# Reshaping a nanobody against a predicted acetyltransferase, swap by swap

The target is a predicted acetyltransferase from Bacillota, possibly one domain of a longer protein: MTEMSLVLPTIQHENFANDFKKEFFENGESVINGSALFDQMEYRAWLENTKKNSSPATVQPNWVVATTFFAVRKSDEKLIGMIDIRHSLDNQLLAEYGGHIGYSILPSERRKGYATQMLKLGLDYAKTLNLKKVMLGCKSNNIASQKTIVKCGGKLTEQKTYVDNTPVNIYWIEL

The binder is a 113-residue nanobody, and this is the starting design: QVQLQESGGGLVQAGGSLRLSCAASGNSISNYPMGWYRQAPGKEREFVAAIDPFGNTGYADSVKGRFTISRDNAKNTVYLQMNSLKPEDTAVYYCASIGSSYWGQGTQVTVSS

Computed backbone of the complex, before any changes:
């Protein structure tokens, strides 16, 4: 299995990131989970926004500090996924649904074990934030994500309904 | 490709201090979260301290208040200041990038009682 790494976004990633986003949209996916709103913003504005939200000194009001990573395949440096690590749940939507960690895998690279590898790397980062446990939510019909979360130590603690009536599972992982 | 080399380990009496350095070469570490891990004989490697490019830091409970991680991007180096050392701190200390799997070869720290 090809090794992945988590890297912080840079201006040099712009073309790769735009191609990544384009594949989601062309696959009919308008939401990129774990992208910290990259699905709604131009890259350079998004990059500035993510830098501001990565530090307590500059985080926007009513946001929690979060670190957004690109997951790249080391063999060819392809951008395979995104993962967002929120440092707290001091936001109601995160506390109820979004959790500490959101992520996505490029549609063409799914079901190859990358999600599990990426989530394990994200958990290693979360441990460095002194988090003792992390919350993840996923849609109840997203069996692949549920299996990934359970494989990484997730325990189902709640099933609830999102505001659009979508069933959601809530998992906790002890760190 | 990043190569990491630790230095500054050695023998110290309990209550003493050491400063570890982790020099990076081959590429800049300025955009990587960096950390220190340690492994005592017969034990699993454990997290010690981390610092990211935005200045966020984290520490294991066992070292909080005694150890300080810092970075100097101009020198491409990460530091671990270790104060009030205890025999339980005896281990090989490794520098690593968090999430990217670059590891140093380690430096021995031995704290005598």
């Amino acid at each position: 299995m090809t090794e992945m790494s988590l890297v912080l976004p840079t201006i040099q990633h712009e073309n790769f990131a735009n191609d990544f986003k384009k594949e989601f949209f062309e696959n009919g996916e308008s939401v990129i989970n774990g992208s910290a709103l990259f699905d709604q913003m131009e890259y350079r504005a998004w990059l500035e926004n993510t830098k501001k939200n990565s530090s307590p000194a500059t985080v926007q009001p009513n946001w929690v500090v979060a670190t957004t990573f690109f997951a790249v395949r080391k063999s060819d440096e392809k951008l395979i996924g995104m993962i967002d690590i929120r440092h707290s749940l001091d936001n109601q939507l995160l506390a109820e649904y979004g959790g500490h960690i959101g992520y996505s895998i490029l549609p063409s690279e799914r079901r190859k074990g990358y999600a599990t590898q990426m989530l394990k790397l994200g958990l290693d980062y979360a441990k460095t934030l002194n988090l003792k446990k992390v919350m993840l939510g996923c849609k109840s019909n997203n069996i692949a994500s549920q299996k990934t979360i359970v494989k990484c130590g997730g325990k189902l603690t709640e099933q609830k309904t999102y505001v659009d009536n979508t069933p959601v599972n809530i998992y906790w992982i002890e760190l | 490709q990043v190569q990491l080399q630790e230095s500054g380990g050695g023998l110290v009496q309990a209550g003493g201090s050491l400063r570890l350095s982790c020099a990076a070469s081959g590429n800049s570490i300025s955009n990587y979260p960096m950390g220190w891990y340690r492994q005592a004989p017969g034990k699993e490697r454990e997290f010690v301290a981390a610092i990211d490019p935005f200045g966020n830091t984290g520490y294991a409970d066992s070292v909080k208040g005694r150890f300080t991680i810092s970075r100097d991007n101009a020198k491409n180096t990460v530091y671990l200041q270790m104060n009030s050392l205890k025999p339980e701190d005896t281990a090989v200390y490794y520098c690593a990038s968090i999430g990217s799997s670059y590891w140093g070869q380690g430096t021995q720290v031995t704290v005598s009682s």

Everything here, structures and outcomes alike, comes from computation on modelled interfaces; nothing was measured at the bench. Numbering simply runs along each chain as shown, so it won't match the usual antibody schemes.

The site on the target is a mix. A strand (Met4 to Val7) runs into a loop (Leu8, Pro9, Thr10), with Phe69 on another strand. One helix offers Thr50, Lys51 and Ser54; another offers Leu121, Asp124, Tyr125 and Thr128. Lys74 and Asn130 sit in loops at the edge.

In the starting model, the binder's CDR1 meets Leu8 through Asn31, and Phe69 and Tyr125 through Pro33. CDR2 covers Leu8, Ser54 and Thr128. In CDR3, Ile98 rests against Tyr125 and Thr128, while Gly99 and Ser100 hydrogen-bond to Leu6. Each round below changes the running best, which at first is this design.

## Round 1: Asn31 to Lys, Pro33 to Leu

For the binder carrying Asn31 to Lys and Pro33 to Leu, the association with the target is predicted to be strongly disfavored relative to the running best, which stays as it was. Both swaps are in CDR1. Asn31 had a side-chain hydrogen bond to the backbone of Leu8, and Pro33 lay against Phe69 and Tyr125. The model can't place the variant reliably, so its new contacts are unreadable. One plausible factor is that Lys brings a long, charged chain to a spot beside greasy Leu8.

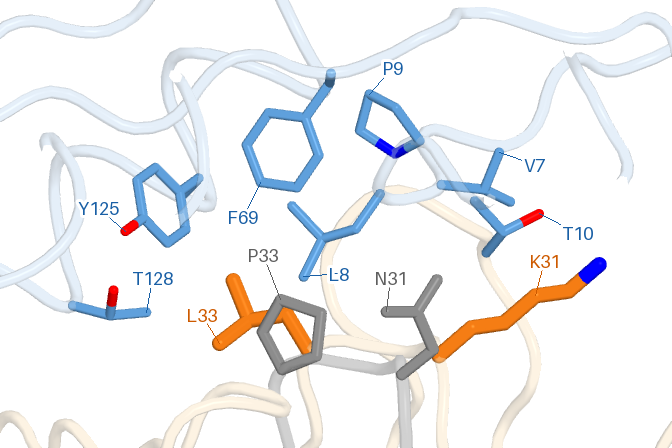
Asn31 to Lys and Pro33 to Leu near target residues Leu8, Phe69 and Tyr125, with the old side chains gray, the new ones orange and the target's residues blue. Each close-up shows one of several predicted models, with close polar atoms joined by dashes; the text follows the consensus of the predictions, so the two can differ.

## Round 2: Asn31 to Leu, Asp52 to Glu, Tyr59 to Leu

The grip of the Asn31 to Leu, Asp52 to Glu, Tyr59 to Leu variant on the target loosens greatly, by prediction, so the running best is unchanged. Asn31 was bonded to Leu8's backbone, Asp52 in CDR2 was hydrogen-bonded to Tyr125, and Tyr59 used its own backbone to reach Asn130. Again no trustworthy placement emerges. Leu can't make a side-chain hydrogen bond, which may matter at 31, but three swaps together leave the blame unassigned.

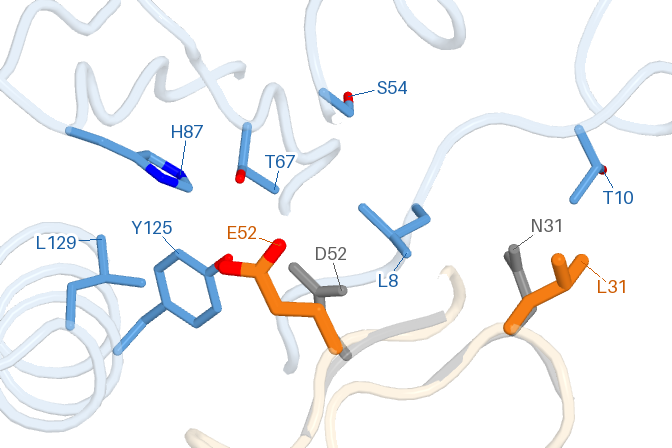
Asn31 to Leu, Asp52 to Glu and Tyr59 to Leu, laid onto the earlier design's pose, near target residues Leu8, Ser54 and Tyr125.

## Round 3: Asp52 to Gly, Asn56 to Asp

So, the Asp52 to Gly, Asn56 to Asp variant versus the running best: the variant is predicted to bind much weaker, and it is dropped. Both positions are in CDR2. Asp52 held Tyr125 by a hydrogen bond, and Asn56's side chain held the backbone of Ser54. Gly has no side chain, so it can't replace the first bond. Asp at 56 swaps a neutral amide for a negative charge. The variant's own pose is too uncertain to say which change hurts more.

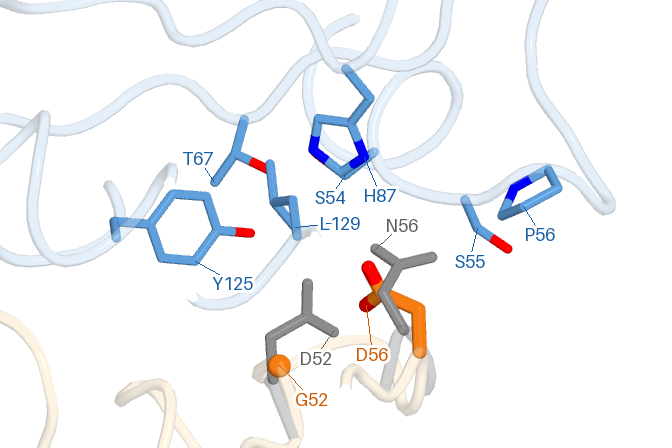
Asp52 to Gly and Asn56 to Asp, laid onto the earlier design's pose, near target residues Ser54, Ser55 and Tyr125.

## Round 4: Asn31 to Trp, Gly58 to Ser

Probably, Asn31 to Trp with Gly58 to Ser leaves the binder binding the target far less tightly, so the running best stands. This time the contacts can be read. Trp31 leaves Leu8 and lies against Thr10 instead. Ser58, in CDR2, gains a side-chain hydrogen bond to the backbone of Thr128, where Gly58 had only grazed the target. Elsewhere, Asp52 loses Tyr125 and Asp61 loses its salt bridge with the target's Lys132. The bulk of Trp may shift the binder, costing more than Ser58 adds.

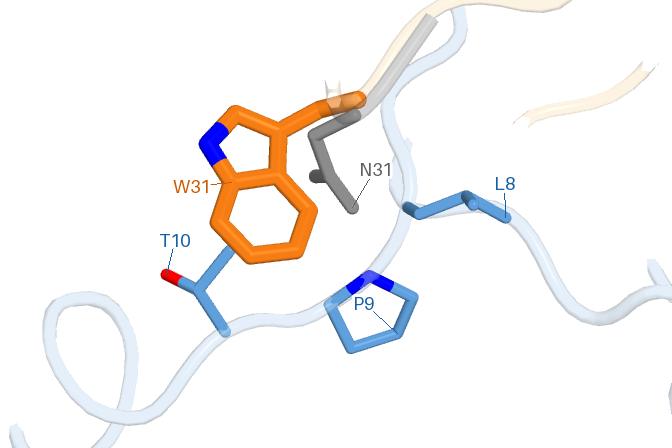
Asn31 to Trp beside target residues Leu8, Pro9 and Thr10.

## Round 5: Ala50 to Thr, Pro53 to Ala

For the binder carrying Ala50 to Thr and Pro53 to Ala, the association with the target is predicted to be favored over the running best, by a plain margin. Both swaps carry forward. In CDR2, residue 50 still rests against Thr128, and residue 53 still rests against Leu8. The visible changes are in CDR1: Asn31 trades its side-chain bond for a backbone-to-backbone one with Leu8 and now touches Val7, while Tyr32 reaches Ser5. Asp52's bond to Tyr125 is lost. The smaller Ala53 may let the loops settle differently, though the pair can't be separated.

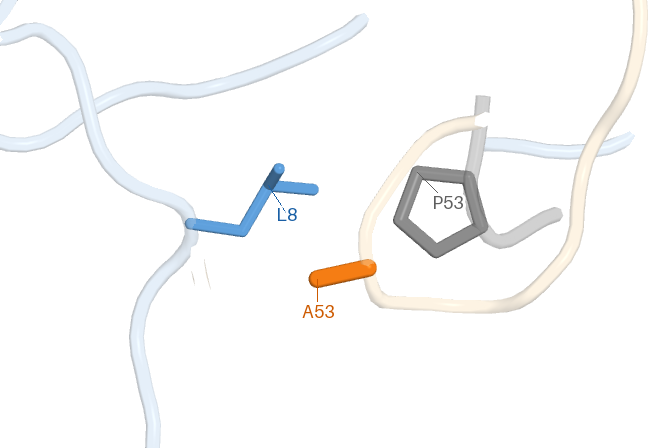
Pro53 to Ala beside target residue Leu8.

## Round 6: Ile98 to Gln, Gly99 to Tyr

The grip of the Ile98 to Gln, Gly99 to Tyr variant on the target is predicted to loosen greatly, and the running best keeps its place. These are neighbors in CDR3. Ile98 sat against Tyr125 and Thr128, and Gly99 shared a backbone-to-backbone hydrogen bond with Leu6. The model finds no dependable arrangement for the variant. A likely contributor is that Gln puts a polar amide where a greasy side chain had been, while Tyr adds a large ring where there was no side chain at all.

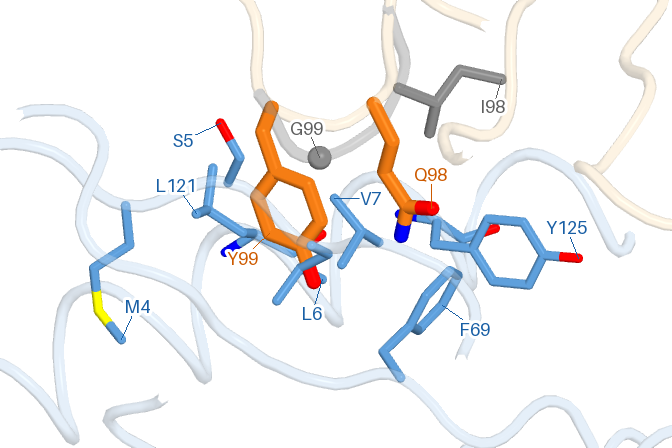
Ile98 to Gln and Gly99 to Tyr, laid onto the earlier design's pose, near target residues Leu6, Phe69 and Tyr125.

## Round 7: Pro33 to Ser, Ile98 to Phe

So, the Pro33 to Ser, Ile98 to Phe variant versus the running best: the variant is predicted to bind much weaker, and it goes no further. Pro33 was touching Leu8, Phe69 and Tyr125, and Ile98 was against Tyr125 and Thr128. The variant's contacts can't be read with any confidence. Ser is small and polar, a poor substitute among greasy and aromatic neighbors, and Phe is bulkier than Ile. Either could plausibly be at fault.

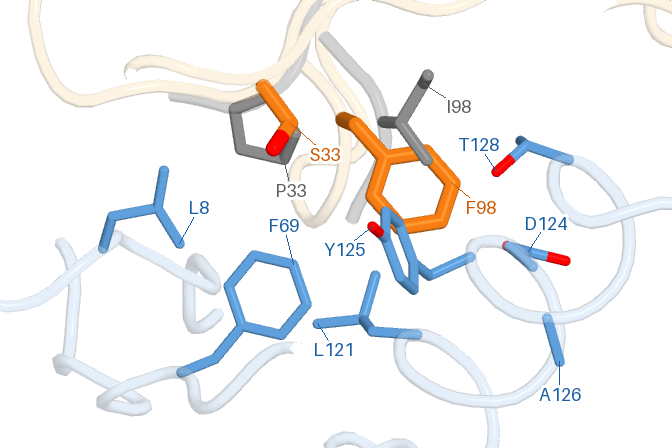
Pro33 to Ser and Ile98 to Phe near target residues Leu8, Phe69, Tyr125 and Thr128.

## Round 8: Asn31 to Asp, Ser100 to Asn

Probably, Asn31 to Asp with Ser100 to Asn leaves the binder binding the target far less tightly, so nothing carries forward. Asp31 keeps the backbone bond to Leu8 but loses touch with Val7 and Thr10. In CDR3, Asn100 keeps its backbone bond to Lys74 and its contact with Ser5, but not the hydrogen bond Ser100 made to Ser5. Tyr32 also lets go of Ser5. The larger Asn may fit this tight spot less well than Ser.

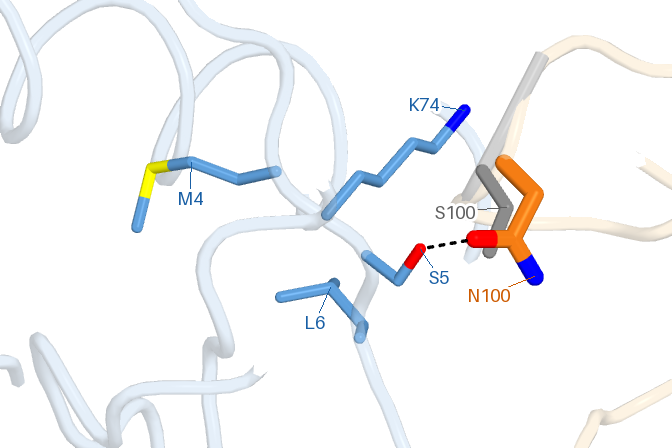
Ser100 to Asn near target residues Ser5, Leu6 and Lys74.

## Round 9: Asn31 to Gln, Ser101 to Trp

For the binder carrying Asn31 to Gln and Ser101 to Trp, the association with the target is predicted to be strongly disfavored relative to the running best, which remains in force. Gln has the same amide as Asn on a longer chain. Ser101, in CDR3, only grazed Leu121, so Trp replaces a minor contact with a very large ring. That bulk may be hard to house, but the variant's placement is too unsure to test the idea.

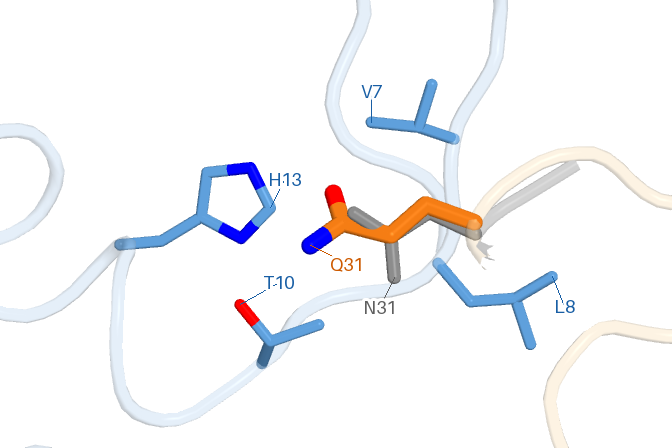
Asn31 to Gln, laid onto the earlier design's pose, near target residues Val7, Leu8 and Thr10.

## Round 10: Pro33 to Val, Thr50 to Ser, Tyr59 to Leu

The grip of the Pro33 to Val, Thr50 to Ser, Tyr59 to Leu variant on the target tightens greatly, by prediction, and all three swaps join the running best. Val33 stays against Phe69 and Tyr125, though it gives up Leu8. Ser50 and Leu59 have no steady contact with the target, so the touch on Thr128 and the backbone bond to Asn130 are gone. Ser100 switches its side-chain bond from Ser5 to the backbone of Leu6. Val is greasy and suits its aromatic neighbors, but the contacts don't explain so large a gain.

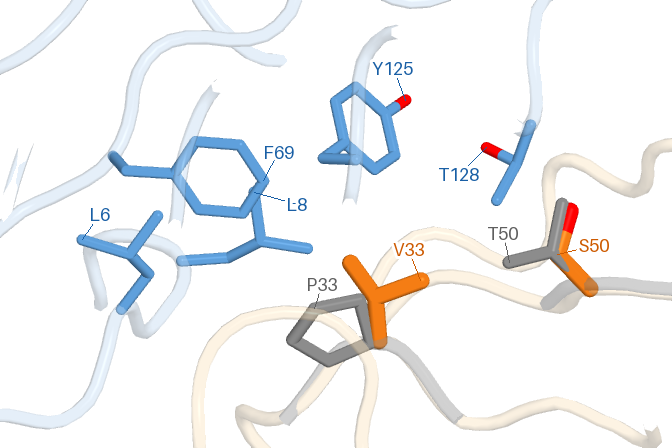
Pro33 to Val and Thr50 to Ser near target residues Phe69, Tyr125 and Thr128.

## Round 11: Val33 to Pro, Ala53 to Pro

So, the Val33 to Pro, Ala53 to Pro variant versus the running best: the variant is predicted to bind much weaker, and it is set aside. Both swaps restore residues from the starting design. Oddly, both prolines keep the direct contacts: 33 with Phe69 and Tyr125, 53 with Leu8. The losses are next door, where Asp52 leaves Leu8 and Asn56 drops a hydrogen bond to Ser54. Rigid prolines may be constraining the loops here.

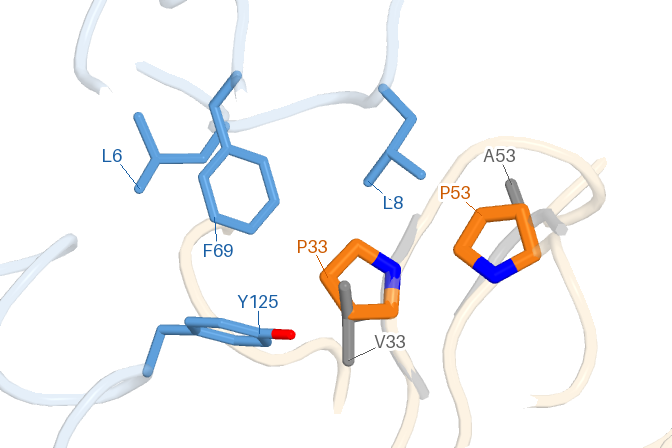
Val33 to Pro and Ala53 to Pro near target residues Leu8, Phe69 and Tyr125.

## Round 12: Val33 to Ala, Ala53 to Pro

Probably, Val33 to Ala with Ala53 to Pro leaves the binder binding the target less tightly, a plain loss rather than a large one. The running best is kept. Pro53 again rests against Leu8, but Ala33 merely grazes Tyr125 and no longer meets Phe69. Ala is simply smaller than Val, which fits the thinner contact. With Pro53 common to this round and the last, Ala at 33 comes out less costly than Pro.

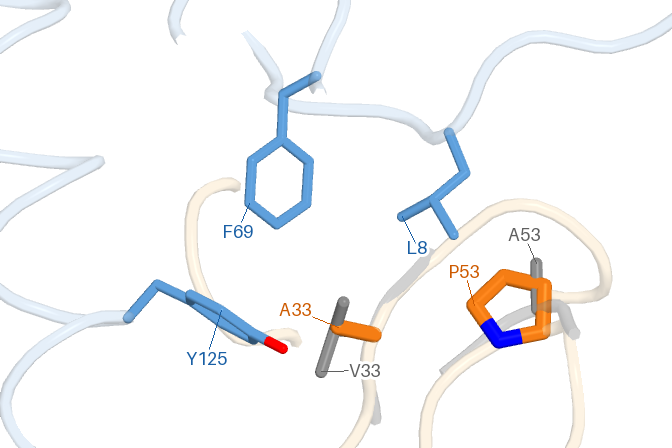
Val33 to Ala and Ala53 to Pro near target residues Leu8, Phe69 and Tyr125.

## Round 13: Asn56 to Phe, Gly99 to Pro

For the binder carrying Asn56 to Phe and Gly99 to Pro, the association with the target is predicted to be strongly disfavored relative to the running best, so neither swap is kept. Asn56 had hydrogen bonds to Ser54 and its backbone; Phe56 only leans on Ser55, and its greasy ring can't replace those bonds. Pro99 touches Leu6 and Leu121 but loses the backbone bond to Leu6. Phe54 also comes away from Leu8 and Ser54. New contacts from Asn31, Val33 and Ser101 don't make up for it.

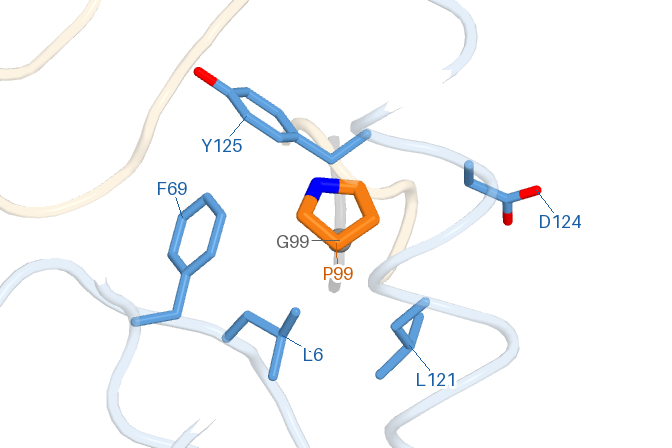
Gly99 to Pro near target residues Leu6, Leu121 and Tyr125.

## Round 14: Tyr32 to Phe, Asp52 to Leu, Leu59 to Phe

The grip of the Tyr32 to Phe, Asp52 to Leu, Leu59 to Phe variant on the target is predicted to loosen greatly, leaving the running best in place. Phe32 still touches Val7, Leu52 still touches Leu8, and Phe59 just brushes Asn130. The one listed loss is a hydrogen bond from Asn56 to Ser54. That seems too little to explain the drop. Removing Asp52's charge and Tyr32's hydroxyl may matter in ways the contacts don't show.

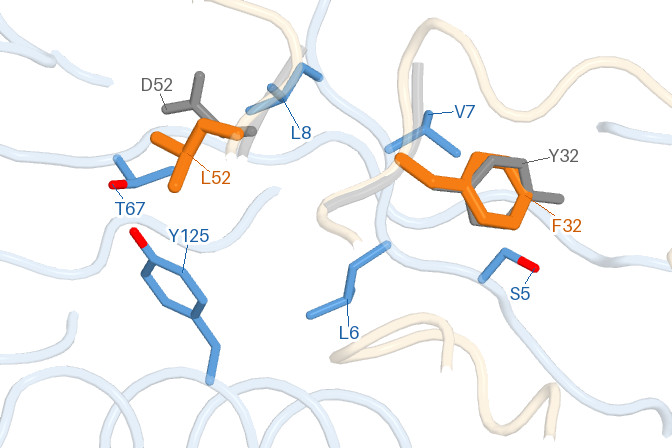
Tyr32 to Phe and Asp52 to Leu near target residues Val7, Leu8 and Tyr125.

## Round 15: Asn31 to Asp, Ser101 to Ile

So, the Asn31 to Asp, Ser101 to Ile variant versus the running best: the variant is predicted to bind much weaker, and it is not adopted. Asp31 keeps both the contact with Val7 and the backbone bond to Leu8. Ile101 turns to the target's Glu3, while neighboring Ser100 loses its bonds to Leu6 and Lys74. A greasy Ile beside a charged Glu is a poor match, which may be part of the problem.

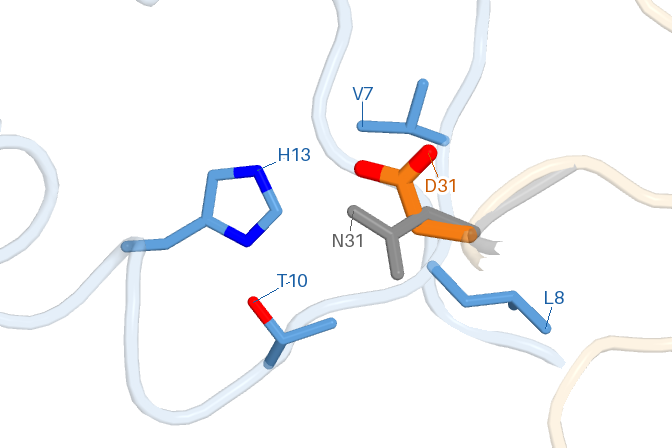
Asn31 to Asp near target residues Val7, Leu8 and Thr10.

## Round 16: Tyr32 to Trp, Ile98 to Val, Gly99 to Lys

Probably, Tyr32 to Trp with Ile98 to Val and Gly99 to Lys leaves the binder binding the target far less tightly, and the running best holds. Tyr32 touched Val7, Ile98 lay against Tyr125 and Thr128, and Gly99 was backbone-bonded to Leu6. None of the new contacts can be read reliably. Lys99 looks the most drastic change, putting a long, charged chain where there was none, but that is only a suspicion.

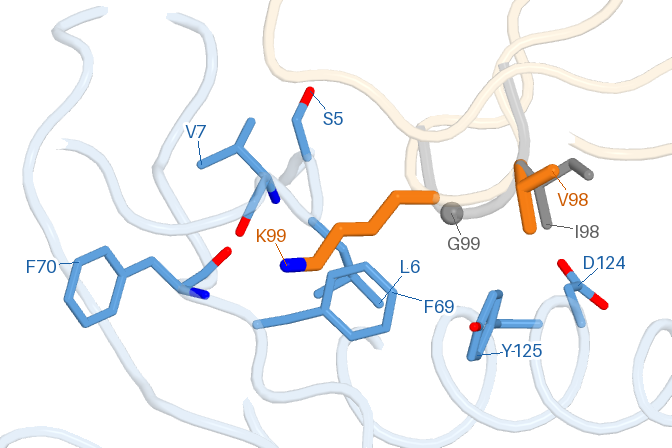
Ile98 to Val and Gly99 to Lys, laid onto the earlier design's pose, near target residues Leu6, Phe69 and Tyr125.

## Round 17: Tyr32 to Phe, Asp52 to His

For the binder carrying Tyr32 to Phe and Asp52 to His, the association with the target is predicted to be strongly disfavored relative to the running best, so the swaps are discarded. Phe32 and His52 keep their contacts with Val7 and Leu8. Around them, though, Ala53 and Phe54 leave Leu8, and Phe54 leaves Ser54. His is a bulkier ring without Asp's negative charge, and it may disturb its CDR2 neighbors.

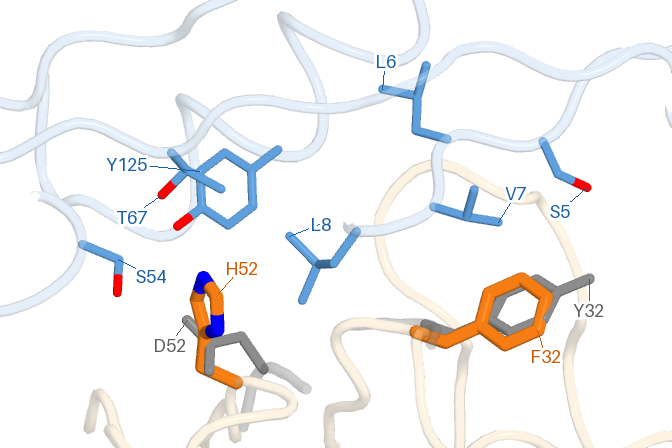
Tyr32 to Phe and Asp52 to His near target residues Val7, Leu8 and Ser54.

## Where the design ends up

The overall best is the round 10 design, predicted to bind far better than the start. It differs by Pro33 to Val, Ala50 to Ser, Pro53 to Ala and Tyr59 to Leu: QVQLQESGGGLVQAGGSLRLSCAASGNSISNYVMGWYRQAPGKEREFVASIDAFGNTGLADSVKGRFTISRDNAKNTVYLQMNSLKPEDTAVYYCASIGSSYWGQGTQVTVSS

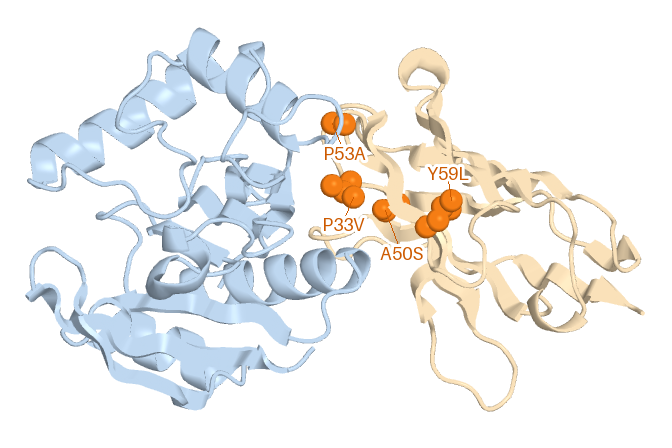
The whole final complex, with the target pale blue, the binder pale orange and the side chains that differ from the start shown as orange spheres.

## What this target wants from a binder

The predictions favor a compact, greasy residue at 33, facing Phe69 and Tyr125. Val is the best seen; Ala, Pro, Ser and Leu all appear in weaker variants, always alongside other swaps. Ile98 works the same patch from CDR3, and Gln, Phe and Val there each come with a large loss.

Along the strand and loop from Ser5 to Leu8, small and polar residues do well. Keep Asn31: Lys, Leu, Trp, Gln and Asp all coincide with large losses, even when the backbone bond to Leu8 survives. Keep Gly99, since Tyr, Pro and Lys all fare badly, and keep Ser100 for its bonds to Leu6 and Lys74. Bulky Trp or Ile at 101 looks unwise too.

In CDR2, Asn56 suits Ser54 through hydrogen bonds, and neither Asp nor Phe matches it. Asp52 is worth keeping, though its contacts don't fully say why. Ala53 appears preferable to Pro beside Leu8, while 50 and 59 seem tolerant, as Ser and Leu serve there without steady contact. Tyr32 is best left alone.

Most of these swaps were made in company, so treat the single-position lessons as leads. The broad advice is firmer: the predictions favor leaving the polar anchors alone, keeping the Phe69 and Tyr125 patch greasy but not bulky, and avoiding large or charged newcomers in the tight CDR3 stretch.